# Designing a nanobody against a Phaeodactylum tricornutum fibronectin type-III domain-containing protein

Target, the fibronectin type-III domain-containing protein: MSVPKAPTLNFIEASETTIVVEFDPSSDAGVSYILQWKDHSQPWSAASTKTIRASSGKTKAEAEPLEPGTTYCVRLMVRDASGQDGEPSPQLVLDTEQVGCTPKADKACCILL

Starting nanobody, numbered sequentially like the target: EVQLQASGGGLVQAGGSLRLSCAASGSVKITRNGAWYRQSPGKERELVAKSIGGETEYADSVKGRFTISNDAAKNTVDLQMNSLKPEDTAVYYCNAYALKPEPDVIHVKKVWGQGTQVTVSS

Predicted complex (target, then binder):
């Protein structure tokens, strides 16, 4: 039987070492949400994973720890009660912040790169 | 490369108000995530305000006076500045995360606008 398609991830923010996303959990009982992320250059088979506990509404999830200034792909999977994985969400592709480009980090940000 | 257009700066007397706007073209959608920074001569760029998923964060020096907002219809990130002080004088820069969706992939990229000068006279 078909597993529900994973909800689309909404981008929230990125730091040097984190990417935060958000999704609306389905109402289906017994499903698990699995956040997956990888370096852009690696296959999904090498991805890091994290099981996300859904809240009653919008649910935040965080990919961490990440390398600064690095391109990551992030997606969500749904696993049903029988352990079957559904079609993943569309992946997000984005960069983490570079070290030294935050106001807290001291120096002029590399805005004009 | 995609850039944002920052506008709304100018000269204003202390106690006055200005509204800065940071716009992108209609072919690029700005997320609800954006920020305004400012830089005074001889100083490093500092965060003024940012919006993260609809939640806002402000520098202590501007809390209660400045409001960041997103206007989806105009595809802008705005900064309403009230009760302006001479120490608010700076070049203001905006950034936002822009989305470029494709089949099965959504590209997310932080883009910056050029600065707009704000000068607050005493």
């Amino acid at each position: 039987m078909s597993v529900p398609k994973a909800p689309t991830l909404n981008f929230i923010e990125a730091s040097e070492t984190t990417i935060v996303v958000e999704f609306d959990p389905s109402s289906d009982a017994g499903v698990s949400y699995i956040l997956q992320w990888k370096d852009h250059s690696q296959p999904w088979s090498a991805a890091s994973t994290k099981t996300i506990r859904a809240s009653s509404g919008k649910t935040k999830a965080e990919a961490e720890p990440l390398e600064p200034g690095t391109t990551y792909c992030v997606r969500l999977m749904v696993r049903d009660a029988s352990g079957q994985d559904g079609e993943p969400s569309p992946q997000l592709v984005l960069d983490t912040e570079q070290v030294g480009c935050t106001p807290k980090a001291d120096k002029a940000c590399c805005i004009l790169l | 490369e995609v850039q944002l257009q920052a506008s709304g700066g100018g000269l204003v007397q202390a106690g006055g108000s200005l509204r800065l706007s940071c716009a992108a073209s209609g072919s690029v959608k700005i997320t609800r995530n954006g920020a305004w920074y400012r830089q005074s001569p001889g100083k490093e760029r500092e965060l003024v305000a940012k919006s993260i998923g609809g939640e806002t964060e402000y520098a202590d020096s501007v809390k209660g006076r400045f409001t960041i907002s997103n206007d989806a219809a105009k595809n802008t990130v705005d900064l309403q500045m009230n009760s302006l002080k001479p120490e608010d004088t700076a070049v203001y820069y905006c950034n936002a995360y822009a989305l470029k969706p494709e089949p099965d992939v959504i590209h997310v990229k932080k883009v910056w606008g050029q600065g707009t000068q704000v000068t607050v006279s005493s």

Every structure and outcome here is computed, and none comes from a binding measurement.

## Round 1

What do Asn33Ser, Ile52Val and Val105Thr do to the starting nanobody?

Prediction: Computed binding goes up, and this design becomes the current lead. In CDR3, Thr105 packs against target Gln91 and Val93 as valine did, while its hydroxyl allows a hydrogen bond to Gln91. Ser33 in CDR1 preserves a hydrogen bond to the target's Ile12 backbone. Val52 in CDR2 keeps target Glu13 but gives up Ile12. The added bond may help, but no substitution is isolated.

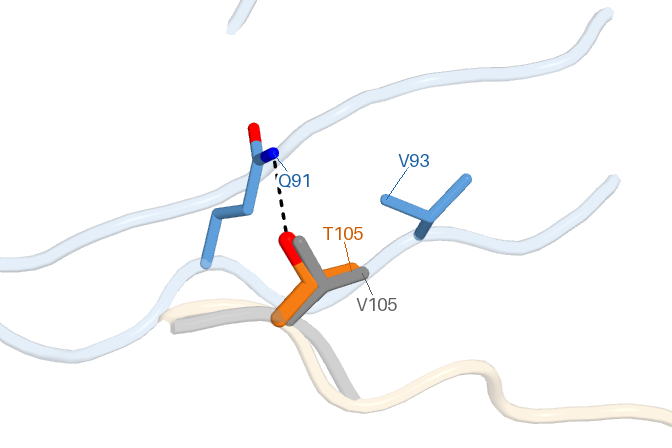
Val105Thr beside target Gln91 and Val93, with the old side chain gray, the new orange and the target blue. Here and below, any dashes link polar atoms that lie close in one sampled model; the text counts only contacts that most of the models share.

## Round 2

How does His107Tyr in CDR3 compare with the current lead?

Prediction: Predicted affinity holds steady, so the lead stays. Histidine only grazes target Val93, whereas tyrosine rests against it in a shifted pose, without evident benefit.

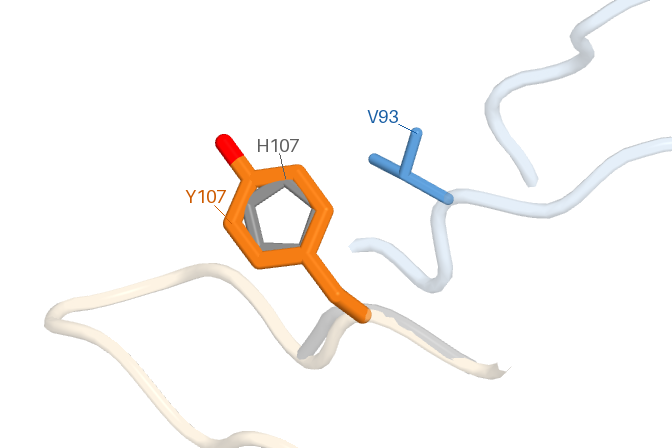
His107Tyr beside target Val93.

## Round 3

What follows from Val108Met in CDR3?

Prediction: Predicted affinity falls sharply, and valine stays. Methionine retains backbone hydrogen bonding with target Val93 and contact with Phe11, but loses Leu94. A compact, branched side chain probably fits this hydrophobic patch better than a long, flexible one.

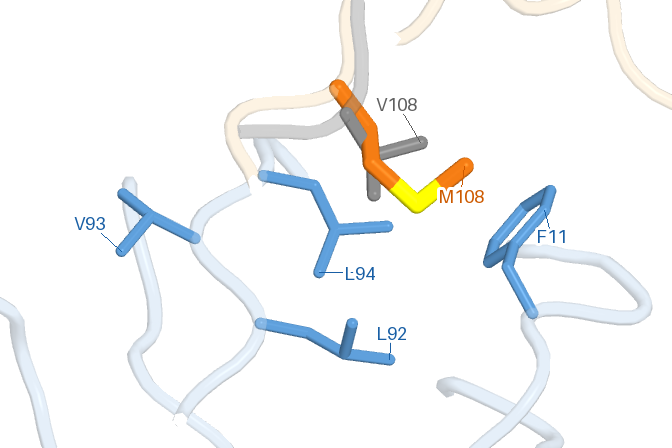
Val108Met with target Phe11, Leu92, Val93 and Leu94.

## Round 4

What happens with Val28Ala, Glu57Ser and Lys100Ile, one in each CDR?

Prediction: The modelled interaction gets stronger, and all three carry forward. None of these positions touches the target consistently, before or after. The pose moves, but the contacts do not explain the gain.

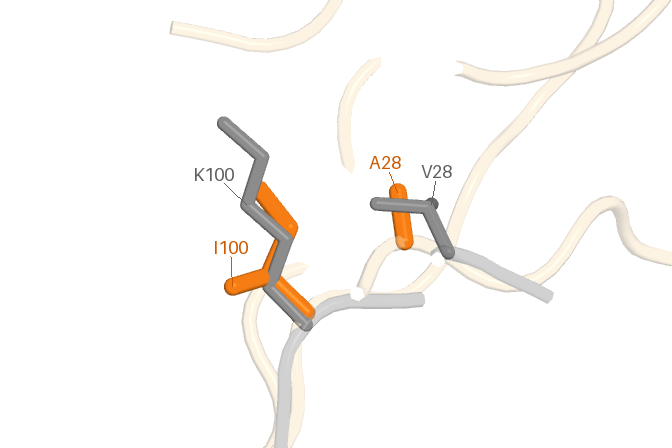
Val28Ala and Lys100Ile, with no target residue close enough to draw.

## Round 5

How do Ser33Asn, Val52Ser and Asn95Ile fare?

Prediction: Computed binding is about level, leaving the lead in place. Asn33 keeps the bond to target Ile12 and adds contact with Phe11 and Leu113. Ser52 trades target Glu13 for Leu113, and Ile95 in CDR3 newly meets target Ala108, Ile111 and Leu113. Binder Arg45, Lys50 and Lys110 also hydrogen-bond to the backbone of this C-terminal tail, yet engaging it brings no net gain.

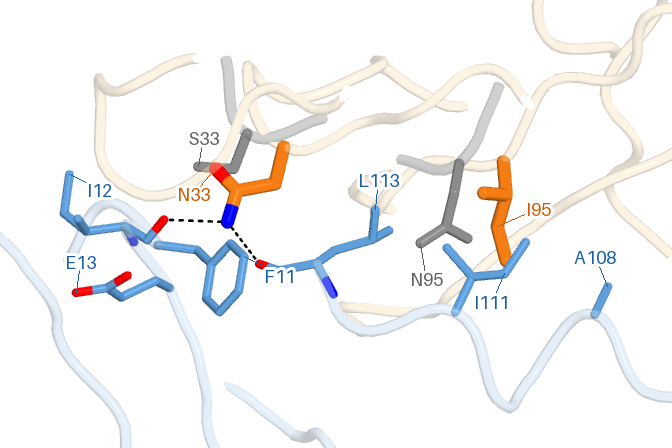
Ser33Asn and Asn95Ile with target Phe11, Ile12, Glu13, Ala108, Ile111 and Leu113.

## Round 6

What is the effect of Gly34Leu, Glu55Leu and Tyr97Ser?

Prediction: Predicted binding is much weaker, and the set is dropped. Binder Tyr97 in CDR3 lies against target Phe11 and hydrogen-bonds to target Glu97, while serine keeps only Phe11. The pose shifts, bringing binder Thr31 to Phe11 and breaking Ser33's bond to target Ile12. Positions 34 and 55 make no lasting contact either way, so losing tyrosine is the likeliest cause.

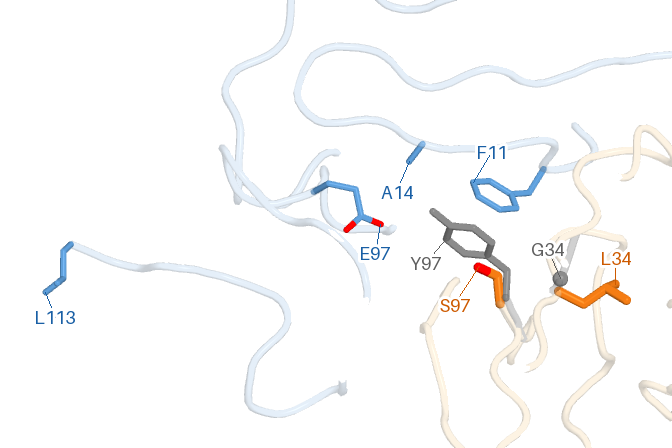
Tyr97Ser and Gly34Leu with target Phe11, Ala14, Glu97 and Leu113.

## Round 7

Where do Pro103Gly, Thr105Val and Val108Ile leave the design?

Prediction: Predicted affinity is essentially unchanged, as is the lead. In an altered pose, Ile108 keeps target Phe11 and Leu94 and adds Leu92, consistent with a preference for branching. Val105 gives up the hydrogen bond to target Gln91, and position 103 still has no stable contact. A gain and a loss may cancel.

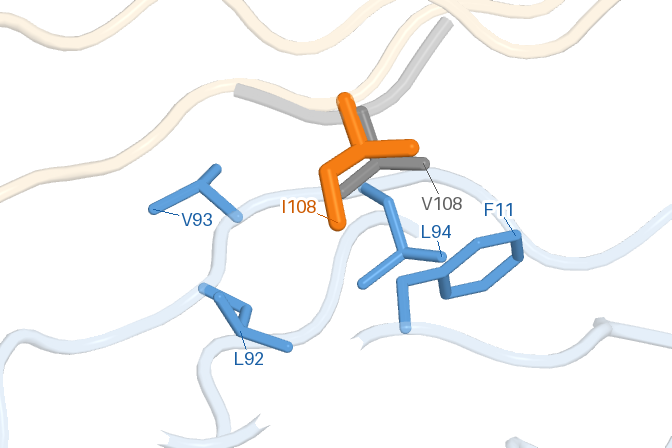
Val108Ile with target Phe11, Leu92, Val93 and Leu94.

## Round 8

What comes of Val52Phe, Asp104Glu and Ile106Pro?

Prediction: Computed binding goes down steeply, so none is kept. In CDR3, Ile106 pairs its backbone with target Gln91 and Val93 and packs against Leu92. Proline, which has no amide hydrogen, loses these contacts, and Glu104 loses aspartate's backbone bond to Gln91. Phe52 merely brushes target Ile12 and Glu13. Broken strand pairing probably dominates, despite a new salt bridge from binder Glu55 to target Lys60.

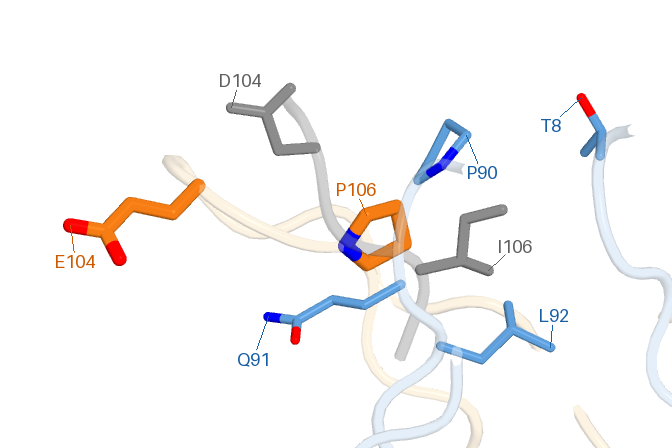
Ile106Pro and Asp104Glu with target Thr8, Pro90, Gln91 and Leu92.

## Round 9

How does the lead respond to Arg32Asp, Thr105Val and His107Gly?

Prediction: Predicted affinity decreases, and the lead stands. Arg32 in CDR1 forms a salt bridge with target Glu22, which the negatively charged aspartate cannot. Val105 loses threonine's bond to target Gln91, and Gly107 nearly lets go of Val93, which histidine packs against in this lead. Binder Asp104 also loses its backbone bond to Gln91. Any of these could contribute.

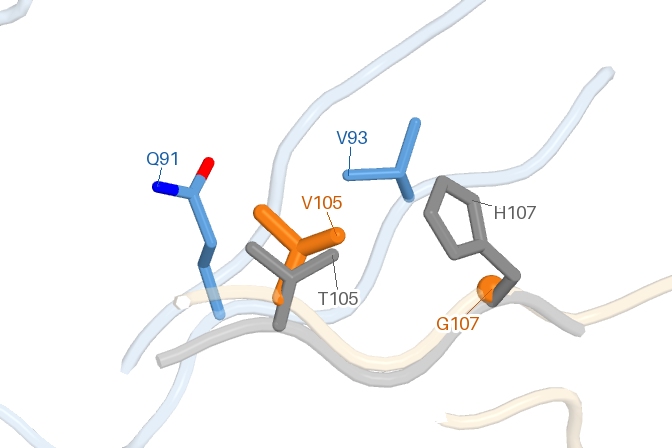
Thr105Val and His107Gly beside target Gln91 and Val93.

## Round 10

What does Tyr97Lys do on its own?

Prediction: The modelled interaction gets far weaker, and tyrosine stays. Lysine still touches target Phe11 and forms a salt bridge with target Glu97. As in round 6, however, the pose shifts, binder Thr31 meets Phe11, and Ser33 loses its bond to target Ile12. The rigid ring seems to position the nanobody in a way that a charge pair cannot.

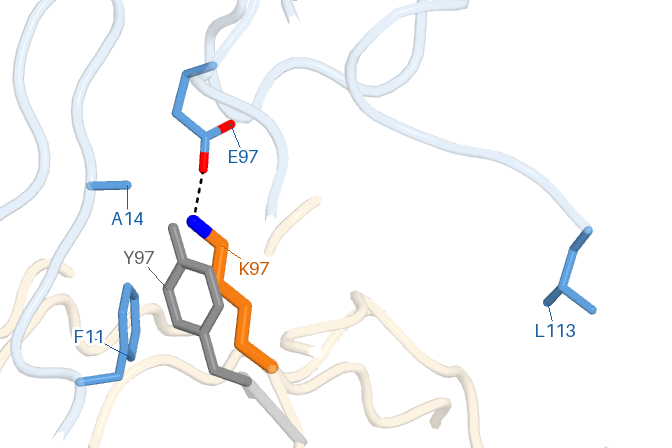
Tyr97Lys with target Phe11, Ala14, Glu97 and Leu113.

## Round 11

What results from Ser51Gly, Thr105Ile and Ile106Val?

Prediction: Predicted binding is weaker, so the set is discarded. Val106 preserves the backbone pairing and contact with target Leu92, and position 51 stays out of steady contact. Ile105 cannot make threonine's hydrogen bond to target Gln91, and binder Tyr97 loses its bond to target Glu97 as the pose moves. These polar losses may account for the decline.

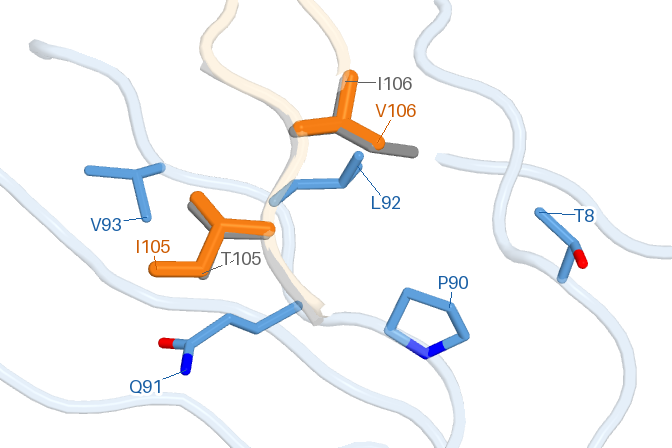
Ile106Val and Thr105Ile with target Thr8, Pro90, Gln91, Leu92 and Val93.

## Round 12

How do Glu55Trp, Asp104Trp and Thr105Tyr compare?

Prediction: Predicted affinity falls, and the lead is retained. Trp104 loses the backbone bond to target Gln91. Tyr105 covers target Gln91 and Val93 without threonine's hydrogen bond, and binder His107 comes off Val93. With position 55 still making no regular contact, the neighboring rings in CDR3 plausibly disturb the pairing.

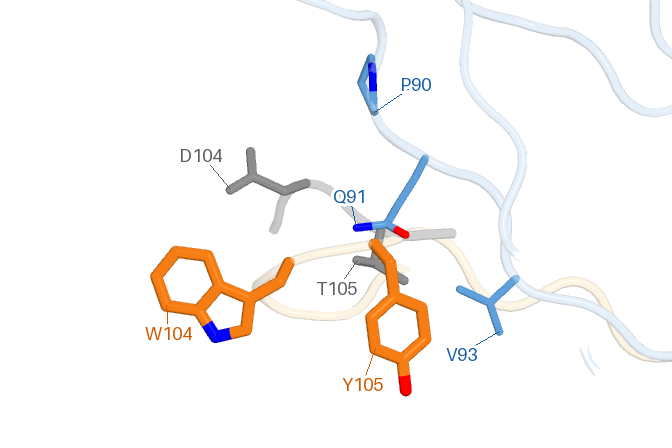
Thr105Tyr and Asp104Trp with target Pro90, Gln91 and Val93.

## Round 13

What happens with Gly34Tyr in CDR1?

Prediction: Computed binding stays about the same, and glycine remains. The pose shifts, but neither residue holds a target contact. This tolerance of bulk supports the inference that Tyr97Ser drives the loss in round 6.

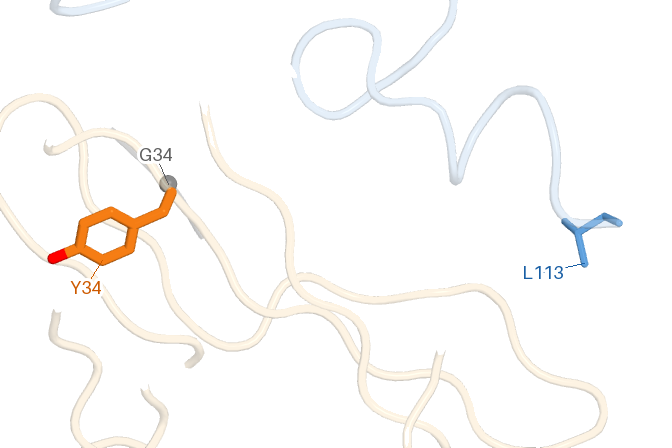
Gly34Tyr near target Leu113.

## Round 14

What do Gly34Trp, Glu55Asp and Ile106Tyr do together?

Prediction: The modelled interaction gets weaker, and none carries forward. Tyr106 keeps the backbone pairing and target Leu92 and adds Pro90, while binder Tyr37 meets target Pro103 in a changed pose. Positions 34 and 55 again lack lasting contacts, leaving the loss unexplained.

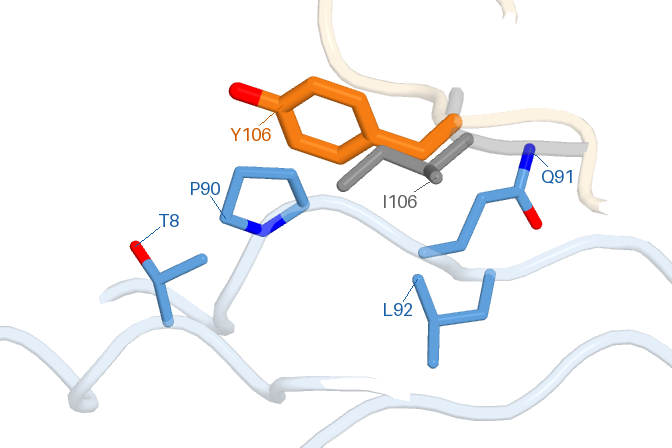
Ile106Tyr with target Thr8, Pro90, Gln91 and Leu92.

## Round 15

What is the effect of Leu99Ala in CDR3?

Prediction: Predicted affinity rises, making this the current lead. Neither residue contacts the target steadily, but binder Ser33 now packs against target Phe11, and binder Ile106 against target Pro90. A smaller side chain may let the loops settle closer.

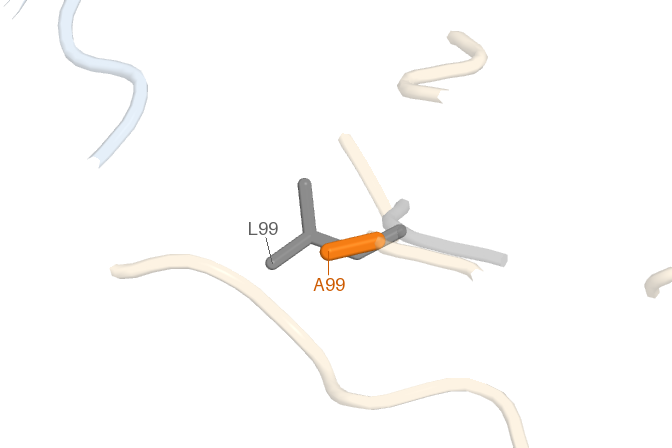
Leu99Ala, with no target residue close enough to draw.

## Round 16

What follows from Gly53Asn, Thr105Asn and Ile106Met?

Prediction: Predicted affinity decreases greatly, so the lead is unchanged. Asn53 in CDR2 presses on target Ile12, which glycine only skims. Asn105, although polar, misses threonine's bond to target Gln91, and Met106 keeps the backbone pairing but loses target Pro90. The pose shifts, separating binder Arg32 from target Glu22 and Ser33 from Phe11. Crowding at 53 or lost branching at 105 and 106 could be responsible.

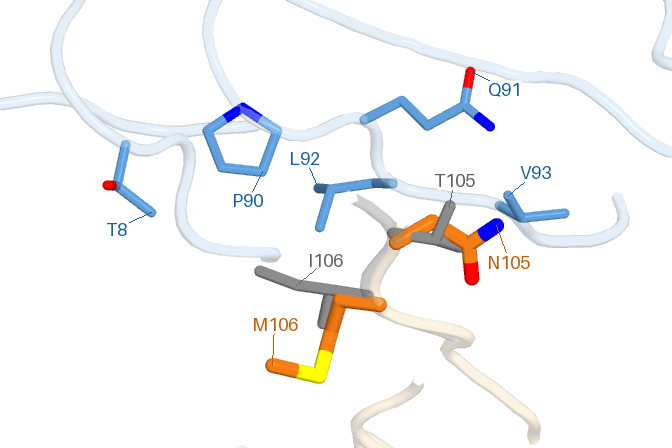
Ile106Met and Thr105Asn with target Thr8, Pro90, Gln91, Leu92 and Val93.

## What the target wants

The best design comes from round 15 and carries Val28Ala, Asn33Ser, Ile52Val, Glu57Ser, Leu99Ala, Lys100Ile and Val105Thr. Its predicted binding is far stronger than the starting nanobody's, and its interface is modelled with confidence.

Final sequence: EVQLQASGGGLVQAGGSLRLSCAASGSAKITRSGAWYRQSPGKERELVAKSVGGETSYADSVKGRFTISNDAAKNTVDLQMNSLKPEDTAVYYCNAYAAIPEPDTIHVKKVWGQGTQVTVSS

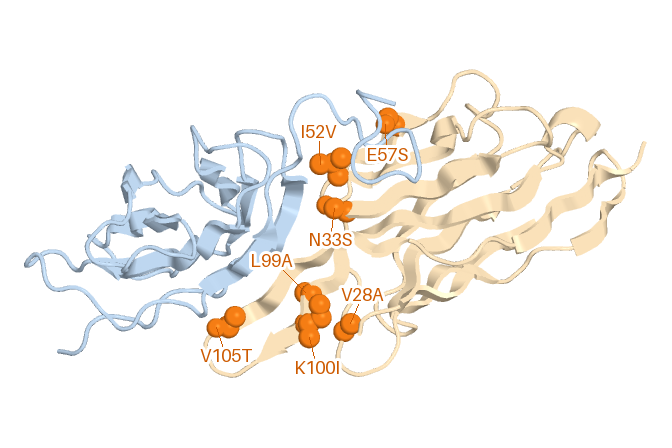
The final complex, with the target pale blue, the binder pale orange and side chains that differ from the start as orange spheres.

The predictions favor a CDR3 whose backbone at 104, 106 and 108 pairs with the target strand from Gln91 to Val93. Branched side chains suit this stretch: threonine at 105 for target Gln91, isoleucine at 106 for Pro90 and Leu92, and valine or perhaps isoleucine at 108 for Phe11 and Leu94. They also favor tyrosine at binder position 97, spanning target Phe11 and Glu97, and a small alanine at 99.

Around this core, binder Arg32 and Lys110 form salt bridges with target Glu22 and Glu97 respectively, though neither is tested alone. Binder Ser33 holds the target's Ile12 backbone, Val52 meets Glu13, and His107 meets Val93.

The predictions argue most directly against methionine at 108 and lysine at 97. Combined substitutions also suggest avoiding serine at 97, proline at 106, aspartate at 32 and large rings at 104 and 105. Extra contacts with the target's C-terminal tail show no predicted benefit.